# Designing a minibinder for the Hcy-binding domain-containing protein of Candidatus Aerophobetes

Target sequence: MADNFRKLLQKEGVIVFDGAMGTILQDKDIPQGSPLEELNLTEPNKVADVHLSYAEVGVDVVETNTFGANRIKLSRYNLRSKMEAINREGVRIAKETVPSCLVGASIGPLGTLIEPWGDLSLNEAYSVFKEQIGSASKAGADLIVIETMMYIKEAEAAVLAARDVCELPIVCQVTFAENGRTLMGEDPDTVLSALEDLKIDALGANCSVGPDSLLPVAEKISLKAHLPLIFQPNAGQPQLKNGRTGYPVLPQQFSDWMEKFVELGVKIIGGCCGTTPAHLKAVVSRHKLVNSS

Starting binder: MKRYSERVRLFIDGLDKLIKSDPSLEELFEFFKEYFREYWDDLSQEETEDIIAVFRERIKEVAREKGDLDEDEYRIAFDDFIFGLFPSR

Predicted structure:
């Protein structure tokens, strides 16, 4: 029984997840008009190189290139029939390339709204999550990383689907805008109350904002939470310069910010959009090497 | 029988005026972004939910009336817009 992630949660010290996958893959001269997840099939060595770069700086967990690999998002590219293969190969690449890391299966939002705000029934949302999570679990993922969930109802569907198809550890993260609310206007206390008692191993937030905007969310959640917490902010707010998106928070600055999360008692830290292996190197150097001495 | 708050009614009124001018999808999405930016700190959860639901229904109505794209194309554009409001991986 592979519960190595739950054992890691019980050890003292912080757990470090990797940083951006999509941002880095887009920099590698990738064809437009295809989802990045298809690279698991077409350019597996490029995906492997990203995993290796994060493992080399000492992260504990790498996340698979499967964020949008559900049948709804893949259908938009005529790739619905490849959903299982894309998830299987995403997990295989990570496990074979970086056997020193635990492999978290990345499960992102569905890409369409659930009733009553959209046309997707709750039952269909549940079925779509079960398919993706089931494929990743069968392929040998060490944990399920539900992330960037846009609102509580979506996060609940993903968690319940994961519980129905596997016994793996579940990390559940929603995303908050700069005003500290989800897409549907849900604040941190509402999110915590709704999700804390679902059978998950860690709860938190990722993406959308930089660490300065996410820290107040972490402060509110940490006051009341009774489970391990996770935060993976962007490297700041994206900035457009001459048609190019950049992220202003530098590696050492990012590490300085993440120390504030650790001081709140956050167990799991990492990065999202705009972060690089250099950012995670700075985090690991501060929080892993010091703790081991 | 749904009774909207004043903020939601302001959104609906502005959106309906814009729709009468035969706007592009980009103009509709920019209106939504400007409204959220303006009222960002003041919207309740219920108001946010109402605005999203109303905007979705109006986009469907525009799709039917224009006939230049089918409803699936408008749905995809709406989904891309909504999920693009948050920078993501």
């Amino acid at each position: 029984m592979a519960d190595n992630f739950r054992k890691l949660l019980q050890k003292e010290g912080v757990i470090v997840f990797d940083g951006a996958m999509g941002t880095i893959l887009q920099d590698k001269d990738i064809p437009q008009g295809s989802p990045l997840e298809e690279l698991n099939l077409t350019e597996p060595n490029k995906v492997a190189d990203v995993h290796l770069s994060y493992a080399e700086v000492g992260v504990d967990v790498v996340e698979t290139n499967t964020f949008g690999a559900n049948r709804i998002k893949l259908s938009r590219y005529n790739l619905r029939s490849k959903m299982e293969a894309i998830n299987r190969e995403g997990v295989r690449i990570a496990k074979e390339t970086v056997p020193s890391c635990l492999v978290g299966a990345s499960i992102g939002p569905l890409g369409t709204l659930i009733e009553p705000w959209g046309d997707l029934s709750l039952n269909e949302a549940y079925s779509v999550f079960k398919e993706q999570i089931g494929s990743a679990s069968k392929a040998g993922a060490d944990l399920i990383v539900i992330e960037t969930m846009m609102y509580i109802k979506e996060a609940e569907a993903a968690v319940l689907a994961a519980r129905d198809v596997c016994e793996l550890p579940i990390v559940c993260q929603v995303t908050f805008a700069e005003n500290g609310r989800t897409l549907m206007g849900e604040d941190p206390d509402t999110v915590l109350s709704a999700l804390e008692d679902l059978k998950i191993d860690a709860l938190g937030a990722n993406c959308s904002v930089g660490p300065d905007s996410l820290l107040p969310v972490a402060e509110k959640i940490s006051l009341k939470a009774h489970l391990p917490l996770i935060f993976q902010p962007n490297a700041g707010q994206p900035q457009l310069k001459n048609g190019r998106t950049g992220y202003p928070v530098l590696p050492q600055q990012f590490s300085d910010w993440m120390e504030k999360f650790v001081e709140l008692g956050v167990k799991i830290i990492g990065g999202c959009c705009g972060t690089t292996p250099a950012h995670l190197k700075a985090v690991v150097s501060r929080h892993k090497l010091v703790n081991s001495s | 029988m749904k009774r909207y708050s004043e903020r939601v009614r302001l959104f609906i009124d502005g959106l309906d005026k814009l729709i009468k001018s035969d706007p592009s999808l980009e103009e509709l999405f920019e209106f939504f972004k400007e409204y959220f930016r303006e009222y960002w700190d003041d919207l309740s959860q219920e108001e946010t939910e109402d605005i999203i639901a109303v905007f979705r229904e109006r986009i469907k109505e525009v799709a039917r009336e224009k006939g230049d794209l089918d409803e699936d194309e408008y749905r995809i554009a709406f989904d891309d817009f909504i999920f693009g409001l948050f920078p993501s991986r």

Nobody has measured binding here, and every structure and effect described is a computed prediction.

## Helix 3 and the C-terminal loop

The first candidate changes the binder's E to L at position 49 and F to M at position 86. E49, in helix 3, lies against target W117 and M184, while F86, in the C-terminal loop, sits among target M150, T175, F176, A177, L183 and S208. Predicted affinity is much lower, so the starting design remains the parent sequence. L49 keeps only W117, M86 loses L183 and S208, and binder I52 also leaves L183. Looser packing around target residues 183 to 185 may be responsible, but neither change can be blamed alone.

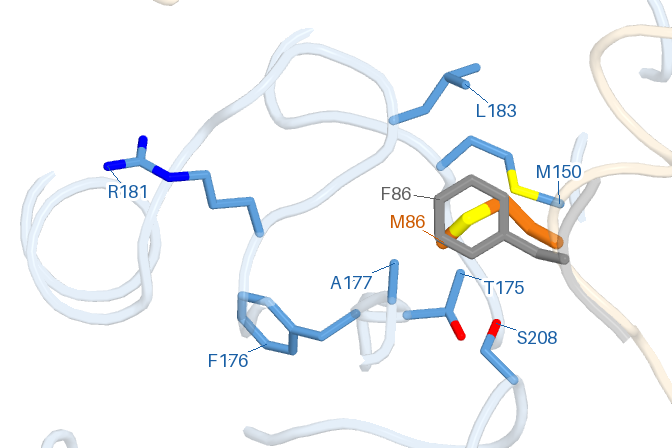
F to M at binder position 86, with the old side chain gray, the new one orange and target residues blue, including M150, F176 and L183. Each close-up shows one of several predicted models, with close polar atoms joined by dashes; some don't hold up in repeat predictions, and the text doesn't count them.

Next comes E to Q at position 49 by itself, on the same W117 and M184 patch of the target. This is expected to be a stronger binder, and it becomes the parent sequence. Q49 keeps that packing, adds a hydrogen bond to the M184 backbone and bonds to W117 through its own backbone. The likely advantage is that an amide has nearly the shape of the carboxylate but is neutral and can donate a hydrogen bond.

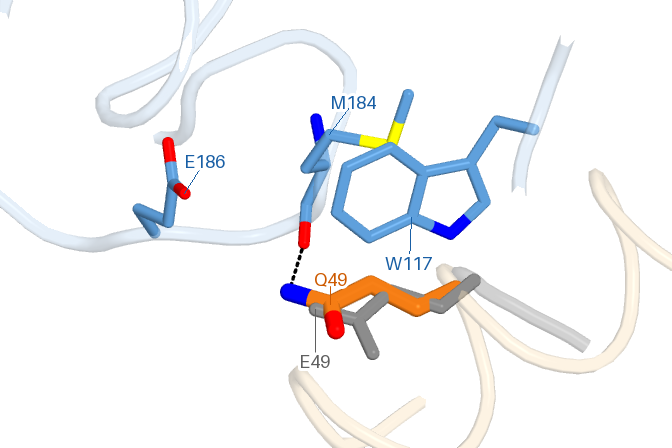
E to Q at binder position 49, beside target W117, M184 and E186.

## Helix 4 and the start of helix 3

This candidate combines L to I at position 43 with F to Q at position 83. L43, in a binder loop, only grazes target R181, whereas F83, in helix 4, rests on target G111, T112, L113 and M150. Predicted binding is essentially unchanged, and the parent sequence stays. I43 remains peripheral, and Q83 makes only light contacts. The contacts don't explain why giving up the ring costs so little.

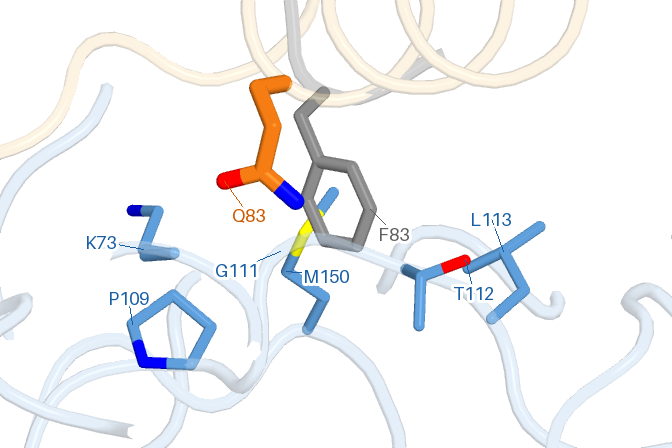
F to Q at binder position 83, near target G111, T112, L113 and M150.

Now the changes are Q to E at position 45 and D to N at position 79. Binder Q45, in helix 3, lies against target G185 and E186, and D79, in helix 4, packs against and hydrogen-bonds to target T112. The pair is expected to hurt and is dropped. N79 keeps the hydrogen bond and also touches G111, while E45 puts a negative charge beside E186. Repulsion is a plausible cause, though this candidate doesn't separate the two changes.

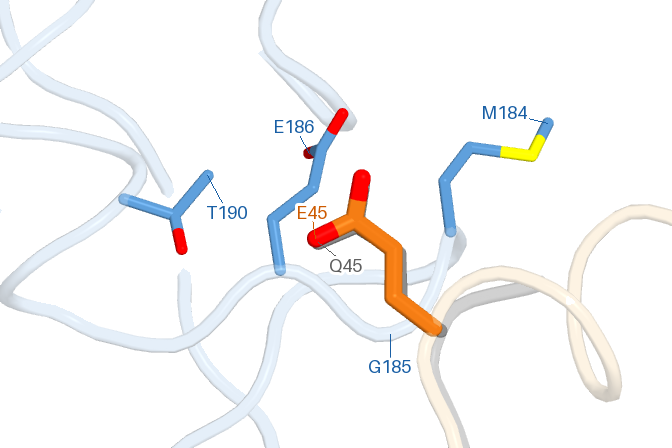
Q to E at binder position 45, with target M184, G185, E186 and T190.

The following candidate has L to Q at position 43, where leucine just brushes target R181. Predicted affinity stays about level, so the change is not kept. Residue 43 gains a hydrogen bond from its backbone to R181, and binder R89 loses contact with target F67. The side chain at this edge position seems to matter little.

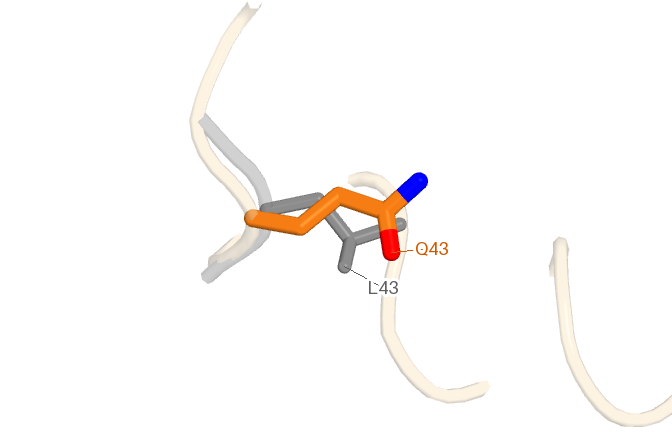
L to Q at binder position 43, with no target residue near enough to draw.

## Helix 4 and the tail

Here the only change is F to L at position 86, where the ring occupies the target pocket around M150, F176 and L183. Predicted binding is about the same, and phenylalanine stays. L86 still reaches M150, A177 and L183, and hydrogen bonds appear from binder W40 to target N179 and from the binder P87 backbone to target S208. An aromatic ring appears to be optional. Leucine keeps the L183 contact that methionine lacked, although that earlier candidate also altered position 49.

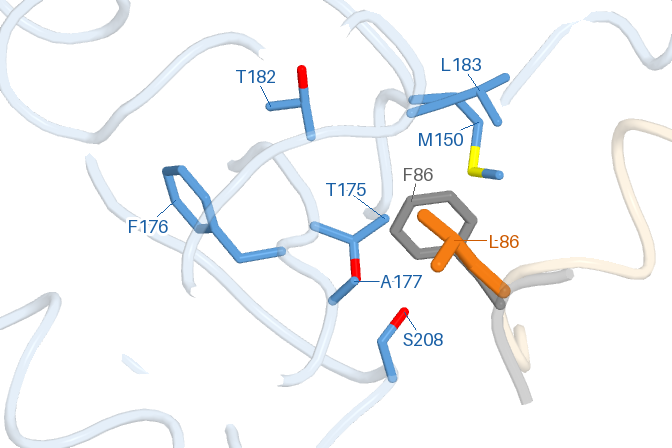
F to L at binder position 86, among target M150, F176, A177 and L183.

Then comes R to I at position 75 in helix 4, where arginine only skims target T112 and D119. This is neither a better nor a poorer predicted binder, and it is set aside. I75 has no lasting contact with the target. The binder's tail gains backbone hydrogen bonds with target S208 and G22, while some contacts with target W117 and L113 disappear. The arginine probably contributes little directly.

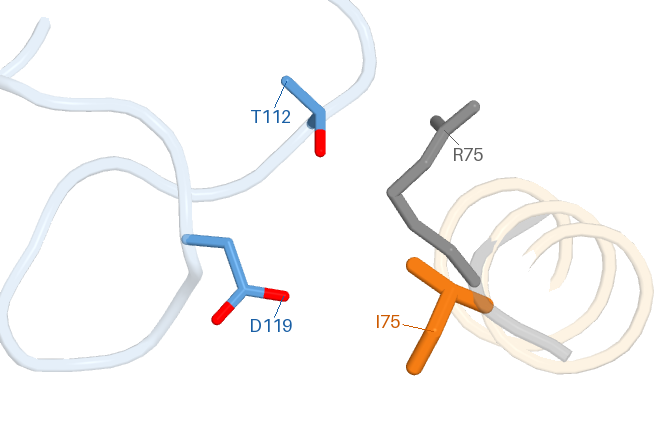
R to I at binder position 75, near target T112 and D119.

Another candidate pairs F to N at position 83 with P to T at position 87. F83 covers target G111 to L113 and M150, and P87, in the binder's tail, lightly touches target S208 and N234. Predicted affinity hardly moves, leaving the parent sequence in place. N83 trades the packing for a hydrogen bond to the G111 backbone, T87 grazes target T148 and S208, and binder F86 loses M150. With both Q and N tolerated in paired changes, position 83 looks less demanding than its packing suggests.

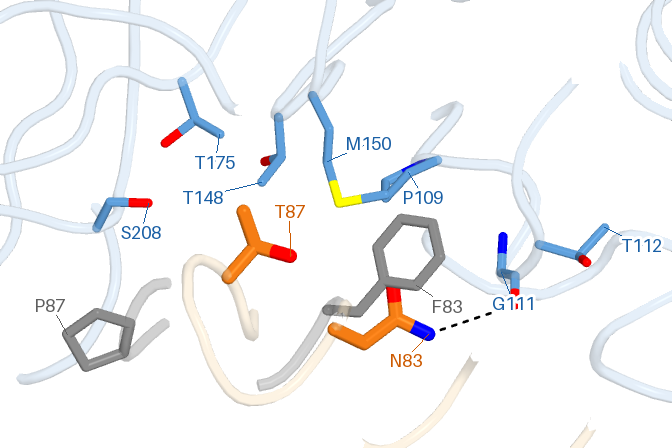
F to N at binder position 83 and P to T at position 87, with target G111, T112, M150 and S208.

The next changes are T to W at position 48 and R to Y at position 89. Binder T48, in helix 3, sits on target M184 and G185, and the terminal R89 lies against target F67 and C273 in the parent sequence. Predicted binding is effectively unchanged, so neither is carried forward. W48 keeps M184 and hydrogen-bonds to the L183 backbone, while Y89 adds target C207. Binder F83 gains L183 as I52 loses it. The rings may just exchange one set of contacts for a comparable one.

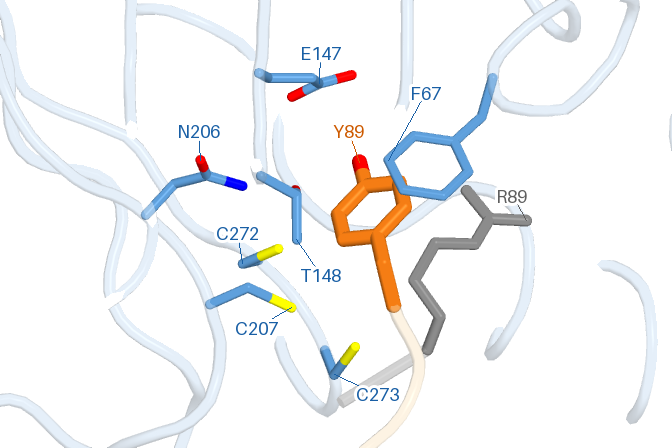
R to Y at binder position 89, near target F67, C207, C272 and C273.

## Helix 3 and the surrounding positions

This candidate changes Q to R at position 49, where glutamine both packs against and hydrogen-bonds with target W117 and M184. It is expected to be a much weaker binder, and glutamine stays. R49 keeps the packing and the M184 bond and even forms a salt bridge with target E186, but its backbone bond to W117 is gone. The contacts alone hardly explain so large a drop. Taken with the E and L variants, it suggests the site suits a neutral hydrogen-bond donor of glutamine's size.

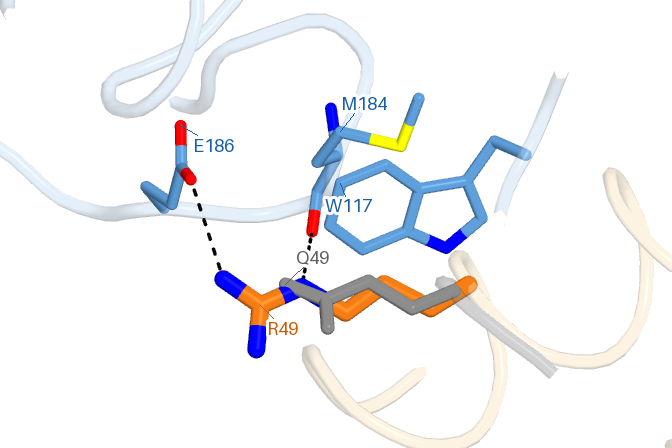
Q to R at binder position 49, beside target W117, M184 and E186.

Next are Q to F at position 45 and L to Q at position 85. Binder Q45 rests on target G185 and E186, while L85, in helix 4, has only a glancing contact with target L183. Predicted binding is sharply reduced, and both changes are discarded. The binder can no longer be placed reliably, so there are no new contacts to interpret. A ring may fit poorly beside E186, or losing the leucine may unsettle helix 4.

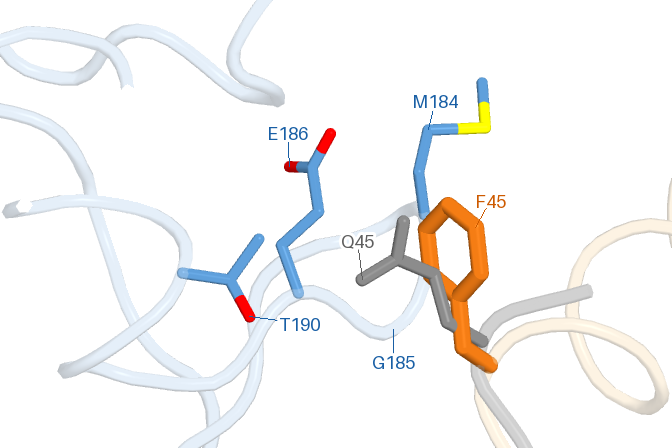
Q to F at binder position 45, with target M184, G185, E186 and T190.

The following pair is R to Y at position 56 and E to R at position 71. Binder R56, in helix 3, lies on target W117 and G118 and forms a salt bridge with D119, while E71, in a loop, has no consistent target contact. Together the changes are expected to help, and both enter the parent sequence. Y56 lies along W117, G118 and D119 and hydrogen-bonds to D119, though binder F86 loses target T175. R71 stays off the interface. A ring that covers this target loop while keeping a polar link is the likelier explanation, but an indirect effect of the charge reversal at 71 can't be excluded.

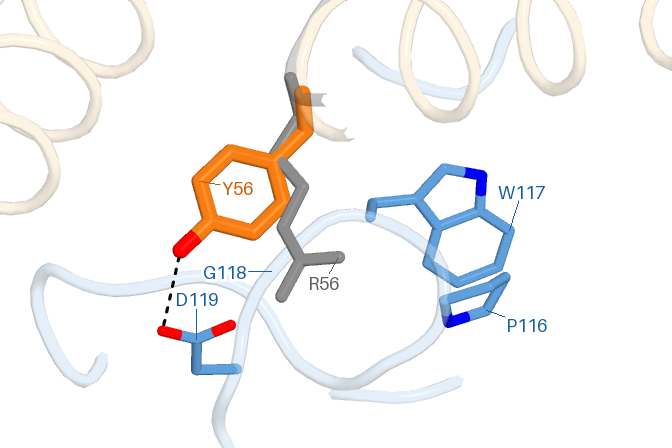
R to Y at binder position 56, against target P116, W117, G118 and D119.

Now the candidate carries S to T at position 44, in a loop, and I to V at position 51, in helix 3. Neither original residue consistently touches the target. Predicted affinity is about the same, and the parent sequence is retained. T44 brushes target R181 and V51 still makes no contact. Elsewhere, binder D41 gains a hydrogen bond to target N179, while R89 loses its salt bridge with target E147. Such conservative changes away from the main contacts probably offer little leverage.

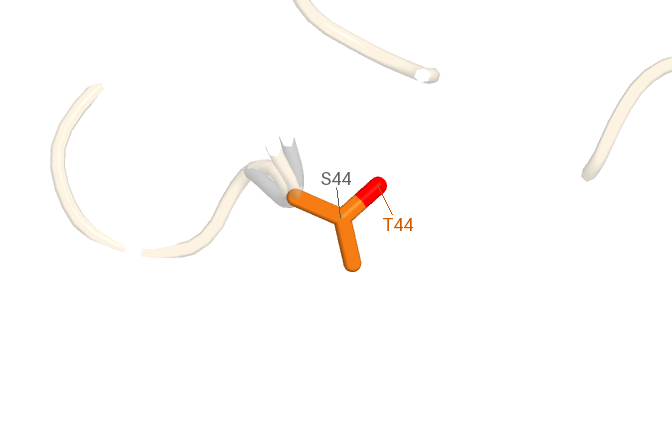
S to T at binder position 44, with no target residue close enough to show.

Then Q to Y at position 45 is tried alone, replacing the glutamine that lies on target G185 and E186. The result is a poorer predicted binder and is not adopted. Y45 keeps E186 but loses G185, and binder Q49 loses its hydrogen bond to the M184 backbone. The ring may disturb how helix 3 seats on this loop, which would also fit the phenylalanine result.

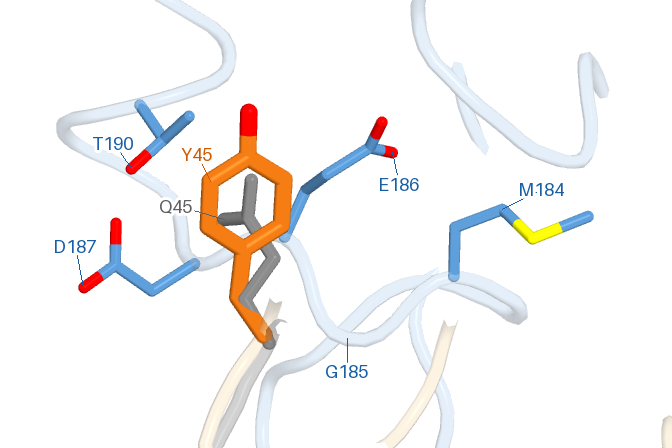
Q to Y at binder position 45, near target M184, G185, E186 and D187.

## The whole complex

The best design carries E to Q at position 49, R to Y at position 56 and E to R at position 71. It is expected to be a much stronger binder than the starting design, and its interface is modelled with confidence.

Its sequence: MKRYSERVRLFIDGLDKLIKSDPSLEELFEFFKEYFREYWDDLSQEETQDIIAVFYERIKEVAREKGDLDRDEYRIAFDDFIFGLFPSR

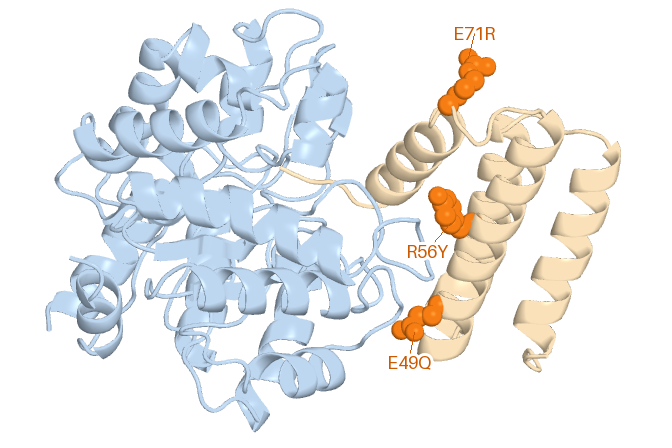
The final complex, with the target pale blue, the binder pale orange and the side chains that differ from the start as orange spheres.

## What this target wants

The predictions favor a helix seated across the target's W117 to D119 and L183 to E186 loops. On the binder, that means a neutral amide at 49, glutamine at 45 and, on the evidence of a paired change, tyrosine at 56. I52 adds hydrophobic packing, and K60 pairs with target D119.

On the other side, binder F78, I82 and F83 cover target L113, D79 bonds to target T112, D80 pairs with target R76, and R89 reaches target E63 and E147. Position 86 takes F or L against target M150 and L183. Positions 43, 75 and 83 look tolerant, as do 48, 87 and 89 in the pairs tried.

The predictions argue against arginine at 49 and tyrosine at 45. Leucine at 49 and glutamate or phenylalanine at 45 are also suspect, though each was tried only alongside another change.